# Side-chain replacements in a nanobody against an EthD family reductase

The target is an EthD family reductase from Pseudomonadota.

Target sequence: MRMKGKTEMIKTTLLYPNHDGARFDFDYYENSHLPMVLARLGSAIKHIGIDRGVAGGAPNASSPFVVLAHMQFESVEEFQRAMAPHLEHIMQDVPNFTDIVPVPMISTSILEA

Starting nanobody sequence: EVQLVESGGGVVQPGGSLRLSCAASGFSIILYDLYWYRQAAGIERELIASINAYGATNYVDSVKGRFTISRDNSENTMYLQMNSLRAEDTGLYYCTADFGLSGFFGLPGLLQYWGQGTLVTVSS

Here is the predicted structure of the unmutated complex.
């Protein structure tokens, strides 16, 4: 068993499903939305990774997701506390880049290489 | 300022149709679950229809097949198409919204925004 004093960092993931008619403005997302989120959350974000979908599992299949947005925080509480004062501004900006409703997930790492 | 404004109520005869609108301002509905409630005189508000952020719908049995909830995120508006209206459908109709990612962000999962209501009267 791990010792009580070890804190598990967490990862938040937003998965943006790919569906017919989905709109995702990569230029706005990369040049306006993400810089604003990074500026607002500051040092609370310990790592960020933004992936663009390329392909699905079947031959010639399109990606099931347009974008995967990963962020890492010290804890779920820290994520939620850091987001709270900025949440309305961040959410109000979403229609400027997408009409996709993301699927949210919080995870911890099983393995880091 | 956050607001939900219902419109489209009126007086109709039994068997008639009405389309209610719920227009949101001050926030985007894209990440919200949306609901229609109605309240008849002397009765508590009842949930009648819902549409979640992903577009999945649910209805109470008394309106199933007659009412259709829909959303237009680009117009920031939700609708309730009411067909084959009956006298028992008379009441004040409210729309409400709840943030669909409230668990992820650590917010209470309570219905937080309510409209003022629009009156529907079904009578001969």
């Amino acid at each position: 068993m791990r010792m009580k004093g070890k804190t598990e960092m967490i990862k938040t993931t937003l998965l943006y499903p790919n569906h017919d008619g989905a709109r995702f403005d990569f230029d706005y997302y990369e040049n306006s939305h993400l810089p604003m989120v990074l500026a607002r959350l500051g040092s609370a974000i310990k790592h960020i990774g933004i992936d663009r979908g390329v392909a699905g599992g079947a031959p010639n299949a399109s990606s099931p997701f347009v974008v995967l947005a990963h962020m890492q925080f010290e804890s779920v509480e820290e994520f939620q506390r850091a987001m709270a004062p900025h949440l309305e501004h961040i959410m109000q900006d979403v229609p400027n880049f997408t009409d996709i409703v993301p699927v949210p997930m919080i995870s911890t790492s099983i393995l880091e290489a | 300022e956050v607001q939900l404004v219902e419109s489209g109520g009126g007086v109709v005869q039994p068997g008639g149709s009405l389309r209610l609108s719920c227009a949101a301002s001050g926030f985007s509905i894209i990440l919200y679950d949306l609901y229609w409630y109605r309240q008849a005189a002397g009765i508590e508000r009842e949930l009648i229809a819902s549409i979640n952020a992903y577009g999945a719908t649910n209805y109470v049995d008394s309106v199933k097949g007659r009412f259709t909830i829909s959303r237009d995120n680009s117009e920031n508006t939700m609708y309730l198409q009411m067909n084959s209206l009956r006298a028992e459908d008379t009441g004040l109709y409210y729309c409400t919204a709840d943030f669909g990612l409230s668990g992820f962000f650590g917010l209470p999962g309570l219905l937080q925004y309510w409209g003022q209501g629009t009156l529907v009267t079904v009578s001969s």

All structures and binding outcomes here are computed, not measured.

## Trial 1: A53→P and F104→L

Here A53→P and F104→L lower predicted binding, so the starting design remains the baseline. In CDR3, binder F104 nestles among target T12, L14, F79, P104 and I106, and its backbone hydrogen-bonds to target Q80. In CDR2, A53 rests against target V101. Leucine may fill the ring's space poorly, but the variant cannot be placed reliably, and proline could share the blame.

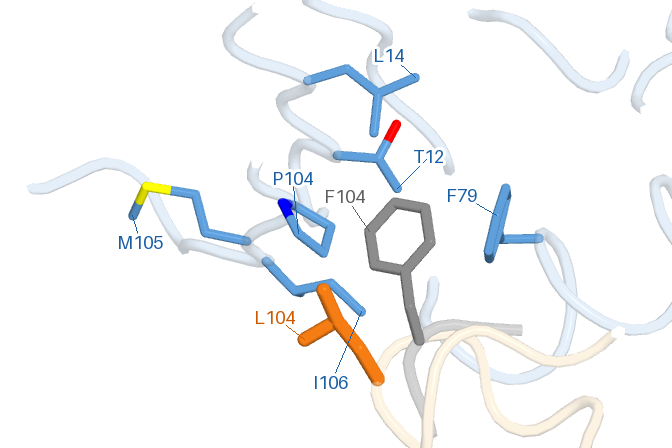
F104→L beside target T12, L14, F79, P104 and I106, with the old side chain gray, the new one orange and target residues blue. Dashes in these pictures mark polar contacts in a single prediction; the description keeps to bonds found in a majority of the models.

## Trial 2: F104→L and F105→M

The predicted effect of F104→L and F105→M on affinity is detrimental. Binder F105 lies against target F79, M83, L87 and M91, a nonpolar helical surface. Both replacements are hydrophobic too, which suggests that ring shape matters, although the variant's position is uncertain.

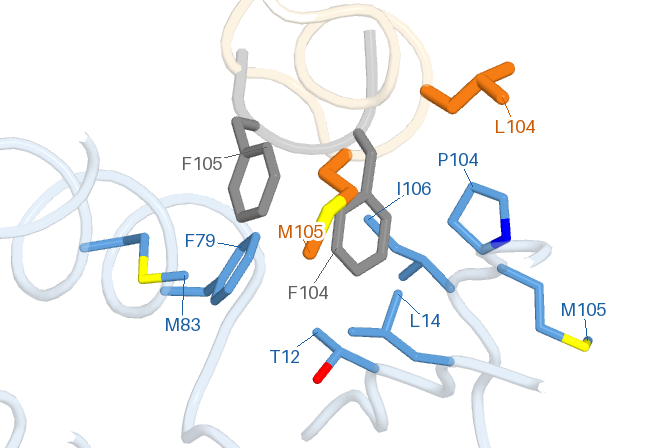
F104→L and F105→M near target L14, F79, M83 and I106.

## Trial 3: A53→L, F104→S, F105→S and G106→Q

With A53→L, F104→S, F105→S and G106→Q, predicted affinity sinks far below the baseline. Binder G106 only grazes target Q80, whereas the two rings before it cover a broad nonpolar patch. Small, polar serines probably cannot do that job, though no dependable structure confirms this.

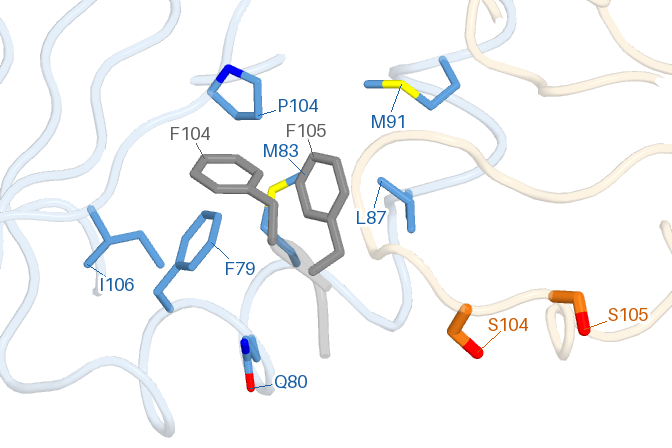
F104→S and F105→S, overlaid on the baseline pose, with target F79, M83, L87 and P104.

## Trial 4: S28→I, F99→L, F104→Q and G106→Q

S28→I, F99→L, F104→Q and G106→Q are predicted to render the binder much less potent at binding the target. In the baseline, S28 of CDR1 meets target P95, and F99 of CDR3 meets target L87 and M91. The new contacts are unknown, but losing two rings plausibly costs hydrophobic packing.

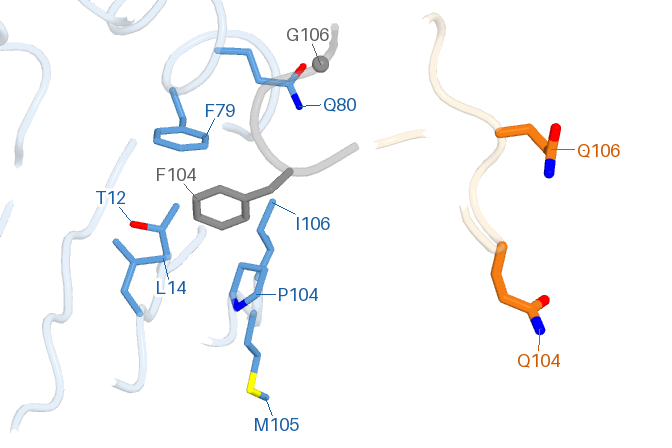
F104→Q and G106→Q, overlaid on the baseline pose, with target F79, Q80 and I106.

## Trial 5: G26→T and Y54→F

Introduced together, G26→T and Y54→F are a large setback for predicted binding. The backbone of G26 in CDR1 hydrogen-bonds to target Q92. Y54 in CDR2 touches target V101 and hydrogen-bonds to the backbone of target P102. Phenylalanine lacks the hydroxyl for such a bond, while threonine restricts a backbone more than glycine does. Either could matter, as the variant's arrangement is unresolved.

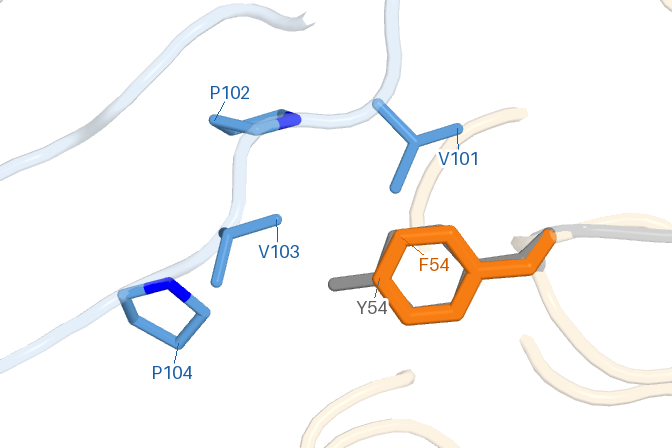
Y54→F, overlaid on the baseline pose, beside target V101 through P104.

## Trial 6: L31→V, A53→F, F104→K and F105→I

With L31→V, A53→F, F104→K and F105→I, the modelled association deteriorates sharply. L31 in CDR1 normally reaches target M91, V101 and P102. Valine shortens that reach, and lysine brings a charge to the largely nonpolar site of binder F104. Both are only possible causes, since no clear binding mode emerges.

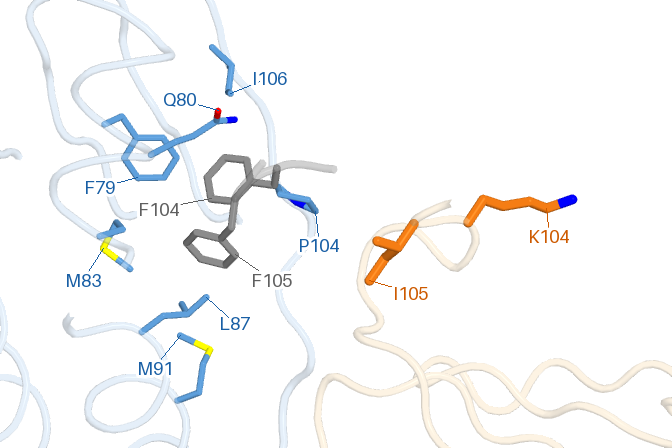
F104→K and F105→I, overlaid on the baseline pose, with target F79, M83, L87 and I106.

## Trial 7: I30→R and F99→E

Here I30→R and F99→E lower predicted binding. I30 in CDR1 contacts target V94 and D99. Arginine might pair with that aspartate, but the modelled complex is too uncertain to show it. Glutamate, meanwhile, seems a poor partner for target L87 and M91.

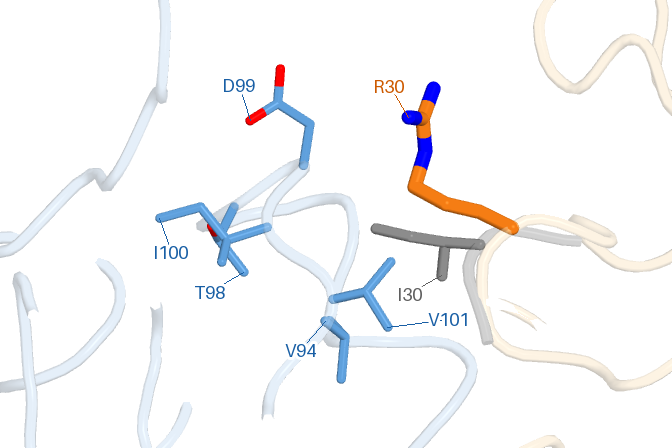
I30→R near target V94, D99 and V101.

## Trial 8: F99→R and F105→K

The expected effect of F99→R and F105→K on affinity is strongly detrimental. Both original rings lean on target L87 and M91. The variant finds no convincing placement, perhaps because burying two positive charges there would strip them of water without supplying partners.

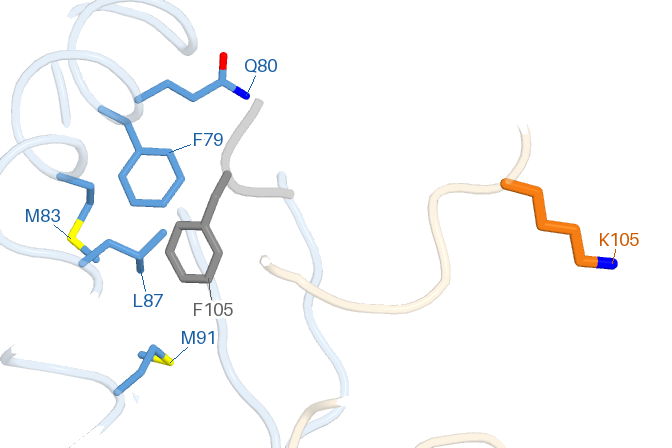
F105→K, overlaid on the baseline pose, with target F79, M83, L87 and M91.

## Trial 9: S28→D, L31→N, G103→I and F104→H

The computed affinity of the S28→D, L31→N, G103→I and F104→H variant falls far below the baseline. Binder positions 31 and 104 become more polar, and isoleucine adds bulk where G103 only brushes target Q80. Lost packing and a strained CDR3 are both plausible, but the new geometry is undetermined.

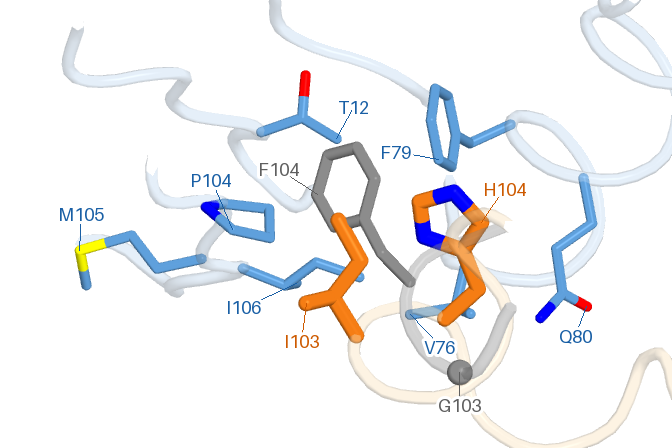
F104→H and G103→I near target V76, F79, Q80 and P104.

## Trial 10: S28→W, I30→R, Y54→W and F105→T

S28→W, I30→R, Y54→W and F105→T are expected to make the nanobody a less potent binder. It gives up the tyrosine that bonds to target P102 and a ring facing the target's helical surface. Without a trustworthy structure, the four effects cannot be separated.

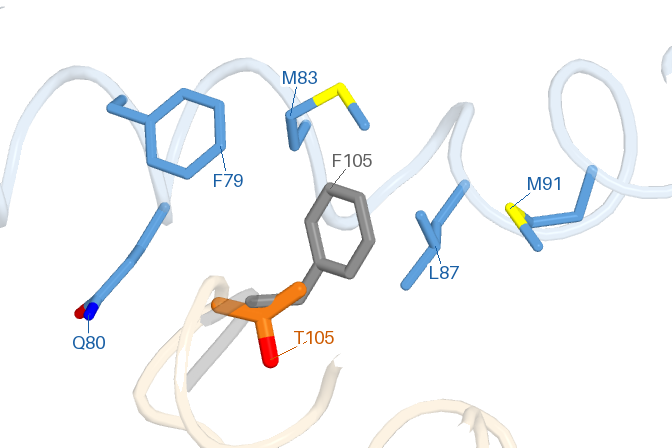
F105→T beside target F79, M83, L87 and M91.

## Trial 11: G26→Y, A53→S, Y54→K and F104→M

In this binder, G26→Y, A53→S, Y54→K and F104→M are a major setback for computed binding. The set alters the residues that hydrogen-bond to target Q92, P102 and Q80. Disturbing all three loops may explain the loss, though the resulting contacts are unclear. The starting design is still the baseline.

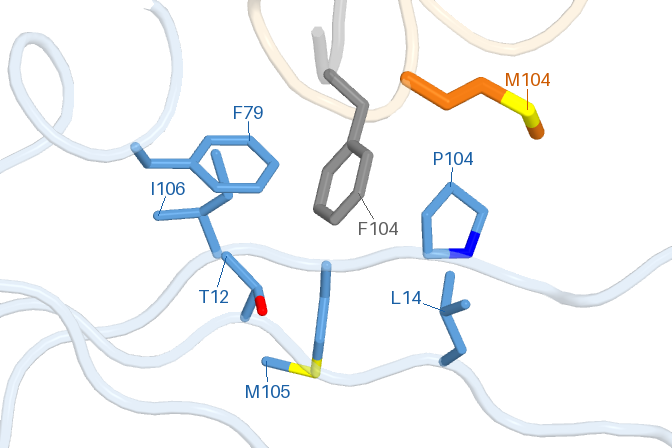
F104→M among target T12, L14, F79 and I106.

## Trial 12: G100→F and L107→V

With G100→F and L107→V, the modelled association improves. In CDR3, G100 has no lasting contact, whereas phenylalanine reaches target V101. Valine preserves the contact that L107 makes with target L87, and binder L111 now meets target E88. The added nonpolar surface is a likely contributor, although neither replacement is tested alone. Both enter the baseline.

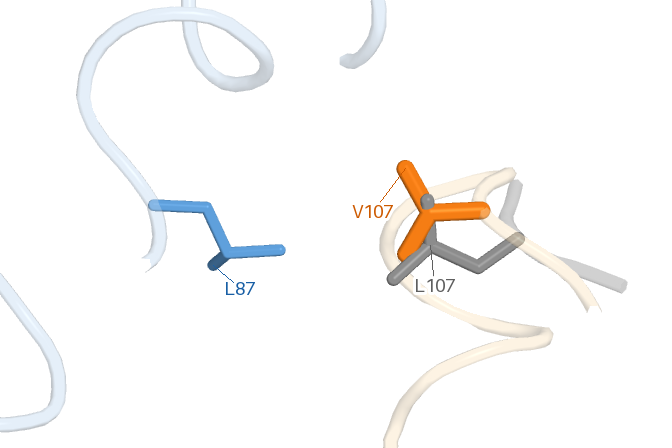
L107→V beside target L87.

## Trial 13: A53→V, F100→L, L101→F and V107→D

Here A53→V, F100→L, L101→F and V107→D lower predicted binding relative to the new baseline. Binder V53 sits more firmly on target V101, and F101 adds target P102 to the existing contact with target P104. However, binder L100 only skims target V101, D107 lets go of target L87, and F104 loses target L14. These losses apparently outweigh the gains, and aspartate is a poor chemical match for leucine.

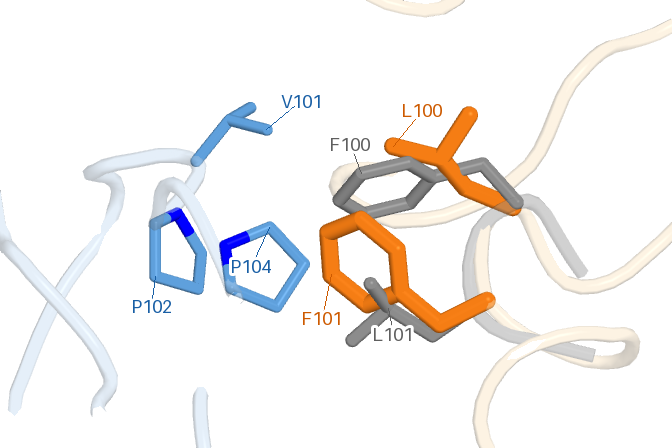
L101→F and F100→L with target V101, P102 and P104.

## Trial 14: F105→Y and L111→Y

The predicted effect of F105→Y and L111→Y on affinity is beneficial. Binder Y105 keeps the ring against target F79, M83 and L87. At CDR3 position 111, tyrosine trades target E88 for L87 and M91, which may suit a ring better. The backbone of binder G103 also gains a hydrogen bond to target Q80. The credit belongs to the pair, and both are carried forward.

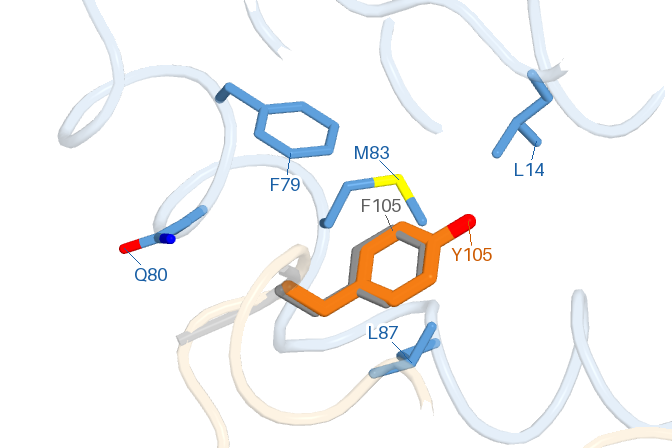
F105→Y beside target F79, Q80, M83 and L87.

## Trial 15: F100→W and L101→V

The F100→W and L101→V variant's predicted affinity drops far below the baseline. Tryptophan keeps target V101 and adds M91 and P102, while valine retains target P104. Binder L31 shifts from target P102 to M91, V94 and V101, and binder Y111 loses target M91. These contacts do not explain so large a drop, a reminder that touching more of the target need not mean fitting it better.

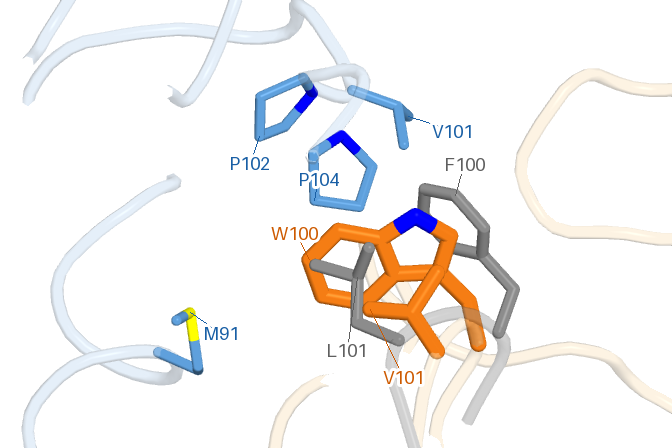
F100→W and L101→V with target M91, V101, P102 and P104.

## Trial 16: Y32→V and Y54→I

Y32→V and Y54→I are predicted to leave the binder far less potent at binding. Unlike Y54, isoleucine touches only target V101, losing target V103 and the hydrogen bond to target P102. In CDR1, valine gives up the faint contact of Y32 with target M91, and CDR3 contacts also shuffle. The missing bond is a likely cause, though Y32 may matter for loop shape.

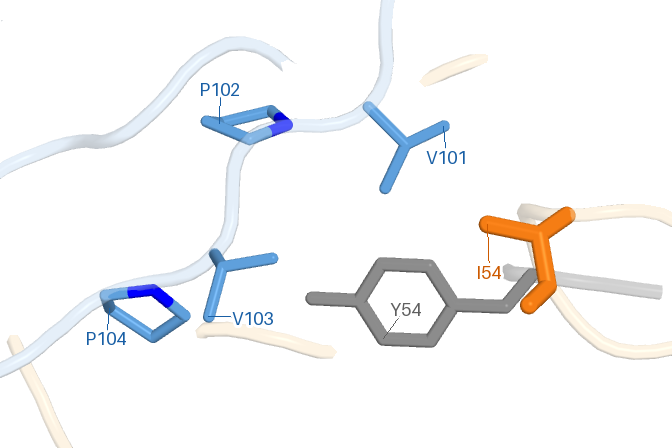
Y54→I beside target V101, P102 and V103.

## Trial 17: Y32→P and F99→M

Introduced into the baseline, Y32→P and F99→M are a severe setback for expected binding. Both original rings face target M91, F99 closely and Y32 marginally. Proline could distort CDR1, and methionine lacks a flat aromatic face, but the variant's placement is too doubtful to tell which matters.

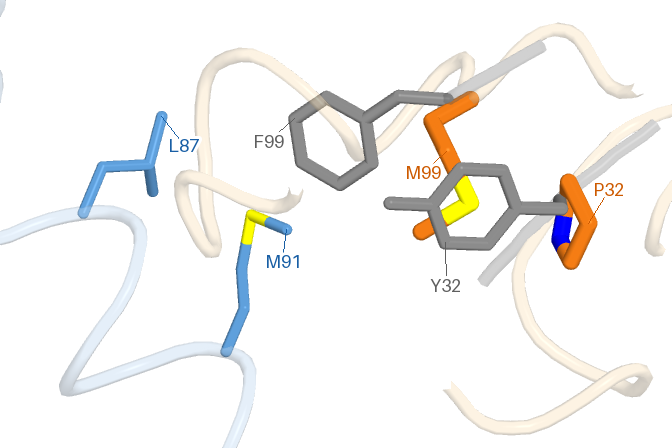
F99→M and Y32→P, overlaid on the baseline pose, with target L87 and M91.

## Trial 18: S28→D, Y32→N, Y54→T and V107→Y

With S28→D, Y32→N, Y54→T and V107→Y, the computed association worsens greatly. Binder S28 and Y32 have only glancing contacts to lose. Threonine is probably too short to reach target P102 as Y54 does, and tyrosine at 107 may crowd target L87. No reliable complex is available to check either idea.

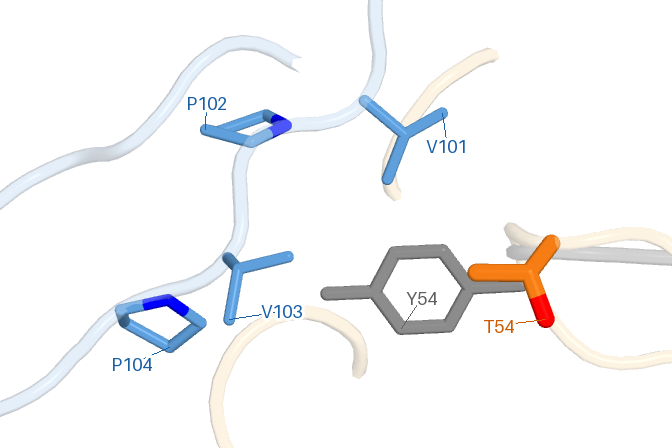
Y54→T, overlaid on the baseline pose, beside target V101 through P104.

## Trial 19: I30→M, A56→V, L101→M and Y111→F

Here I30→M, A56→V, L101→M and Y111→F raise predicted binding. Where binder I30 meets only target D99, the longer, flexible methionine lies along target V94, P95 and T98 through V101. Binder M101 reaches target P102 as well as P104, F111 keeps target L87 while exchanging M91 for E88, and position 56 in CDR2 still makes no stable contact.

Binder L31 also moves from target P102 to M91 and V94, and binder Y105 gains target M91. The wider reach of M30 is an attractive explanation, but it is not isolated. All four replacements join the baseline.

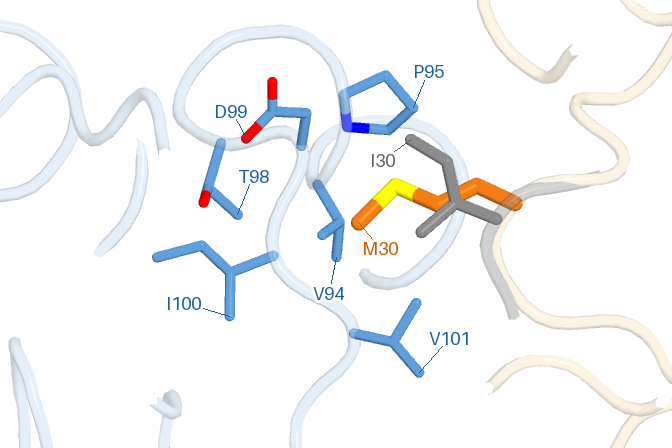
I30→M with target V94, P95, T98, D99, I100 and V101.

## The resulting design

The best design overall comes from trial 19 and is predicted to bind far better than the start, with a confidently modelled interface. Relative to the start, it carries I30→M, A56→V, G100→F, L101→M, F105→Y, L107→V and L111→F.

Final sequence: EVQLVESGGGVVQPGGSLRLSCAASGFSIMLYDLYWYRQAAGIERELIASINAYGVTNYVDSVKGRFTISRDNSENTMYLQMNSLRAEDTGLYYCTADFFMSGFYGVPGLFQYWGQGTLVTVSS

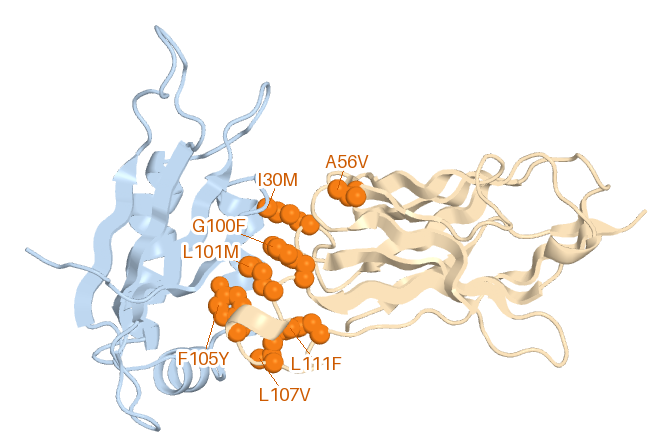
The whole final complex, with the target pale blue, the binder pale orange and side chains that differ from the start as orange spheres.

## What this target wants from a binder

The predictions favor an aromatic, largely nonpolar CDR3 spanning the target's helical and strand surfaces. Because every trial combines replacements, preferences at single positions are inferences.

Binder F104 appears central, sitting between target F79 and the strand residues, and every variant that replaces it fares worse. Along the target's helical surface from F79 to M91, the predictions favor binder F99, tyrosine or phenylalanine at 105 and 111, and a modest aliphatic residue such as valine at 107.

Along the target strand from V101 to P104, they favor phenylalanine at binder position 100, flexible methionine at 101, and Y54, which supplies both a ring and a hydrogen bond. In CDR1, they favor nonpolar M30 and L31 around target V94.

The predictions argue against charged or small polar residues at these hydrophobic contacts, and against replacing binder Y54, F99 or F104. Extra bulk is no guarantee either: the variant with tryptophan at binder position 100 reaches more target residues from that position yet is predicted to bind much worse.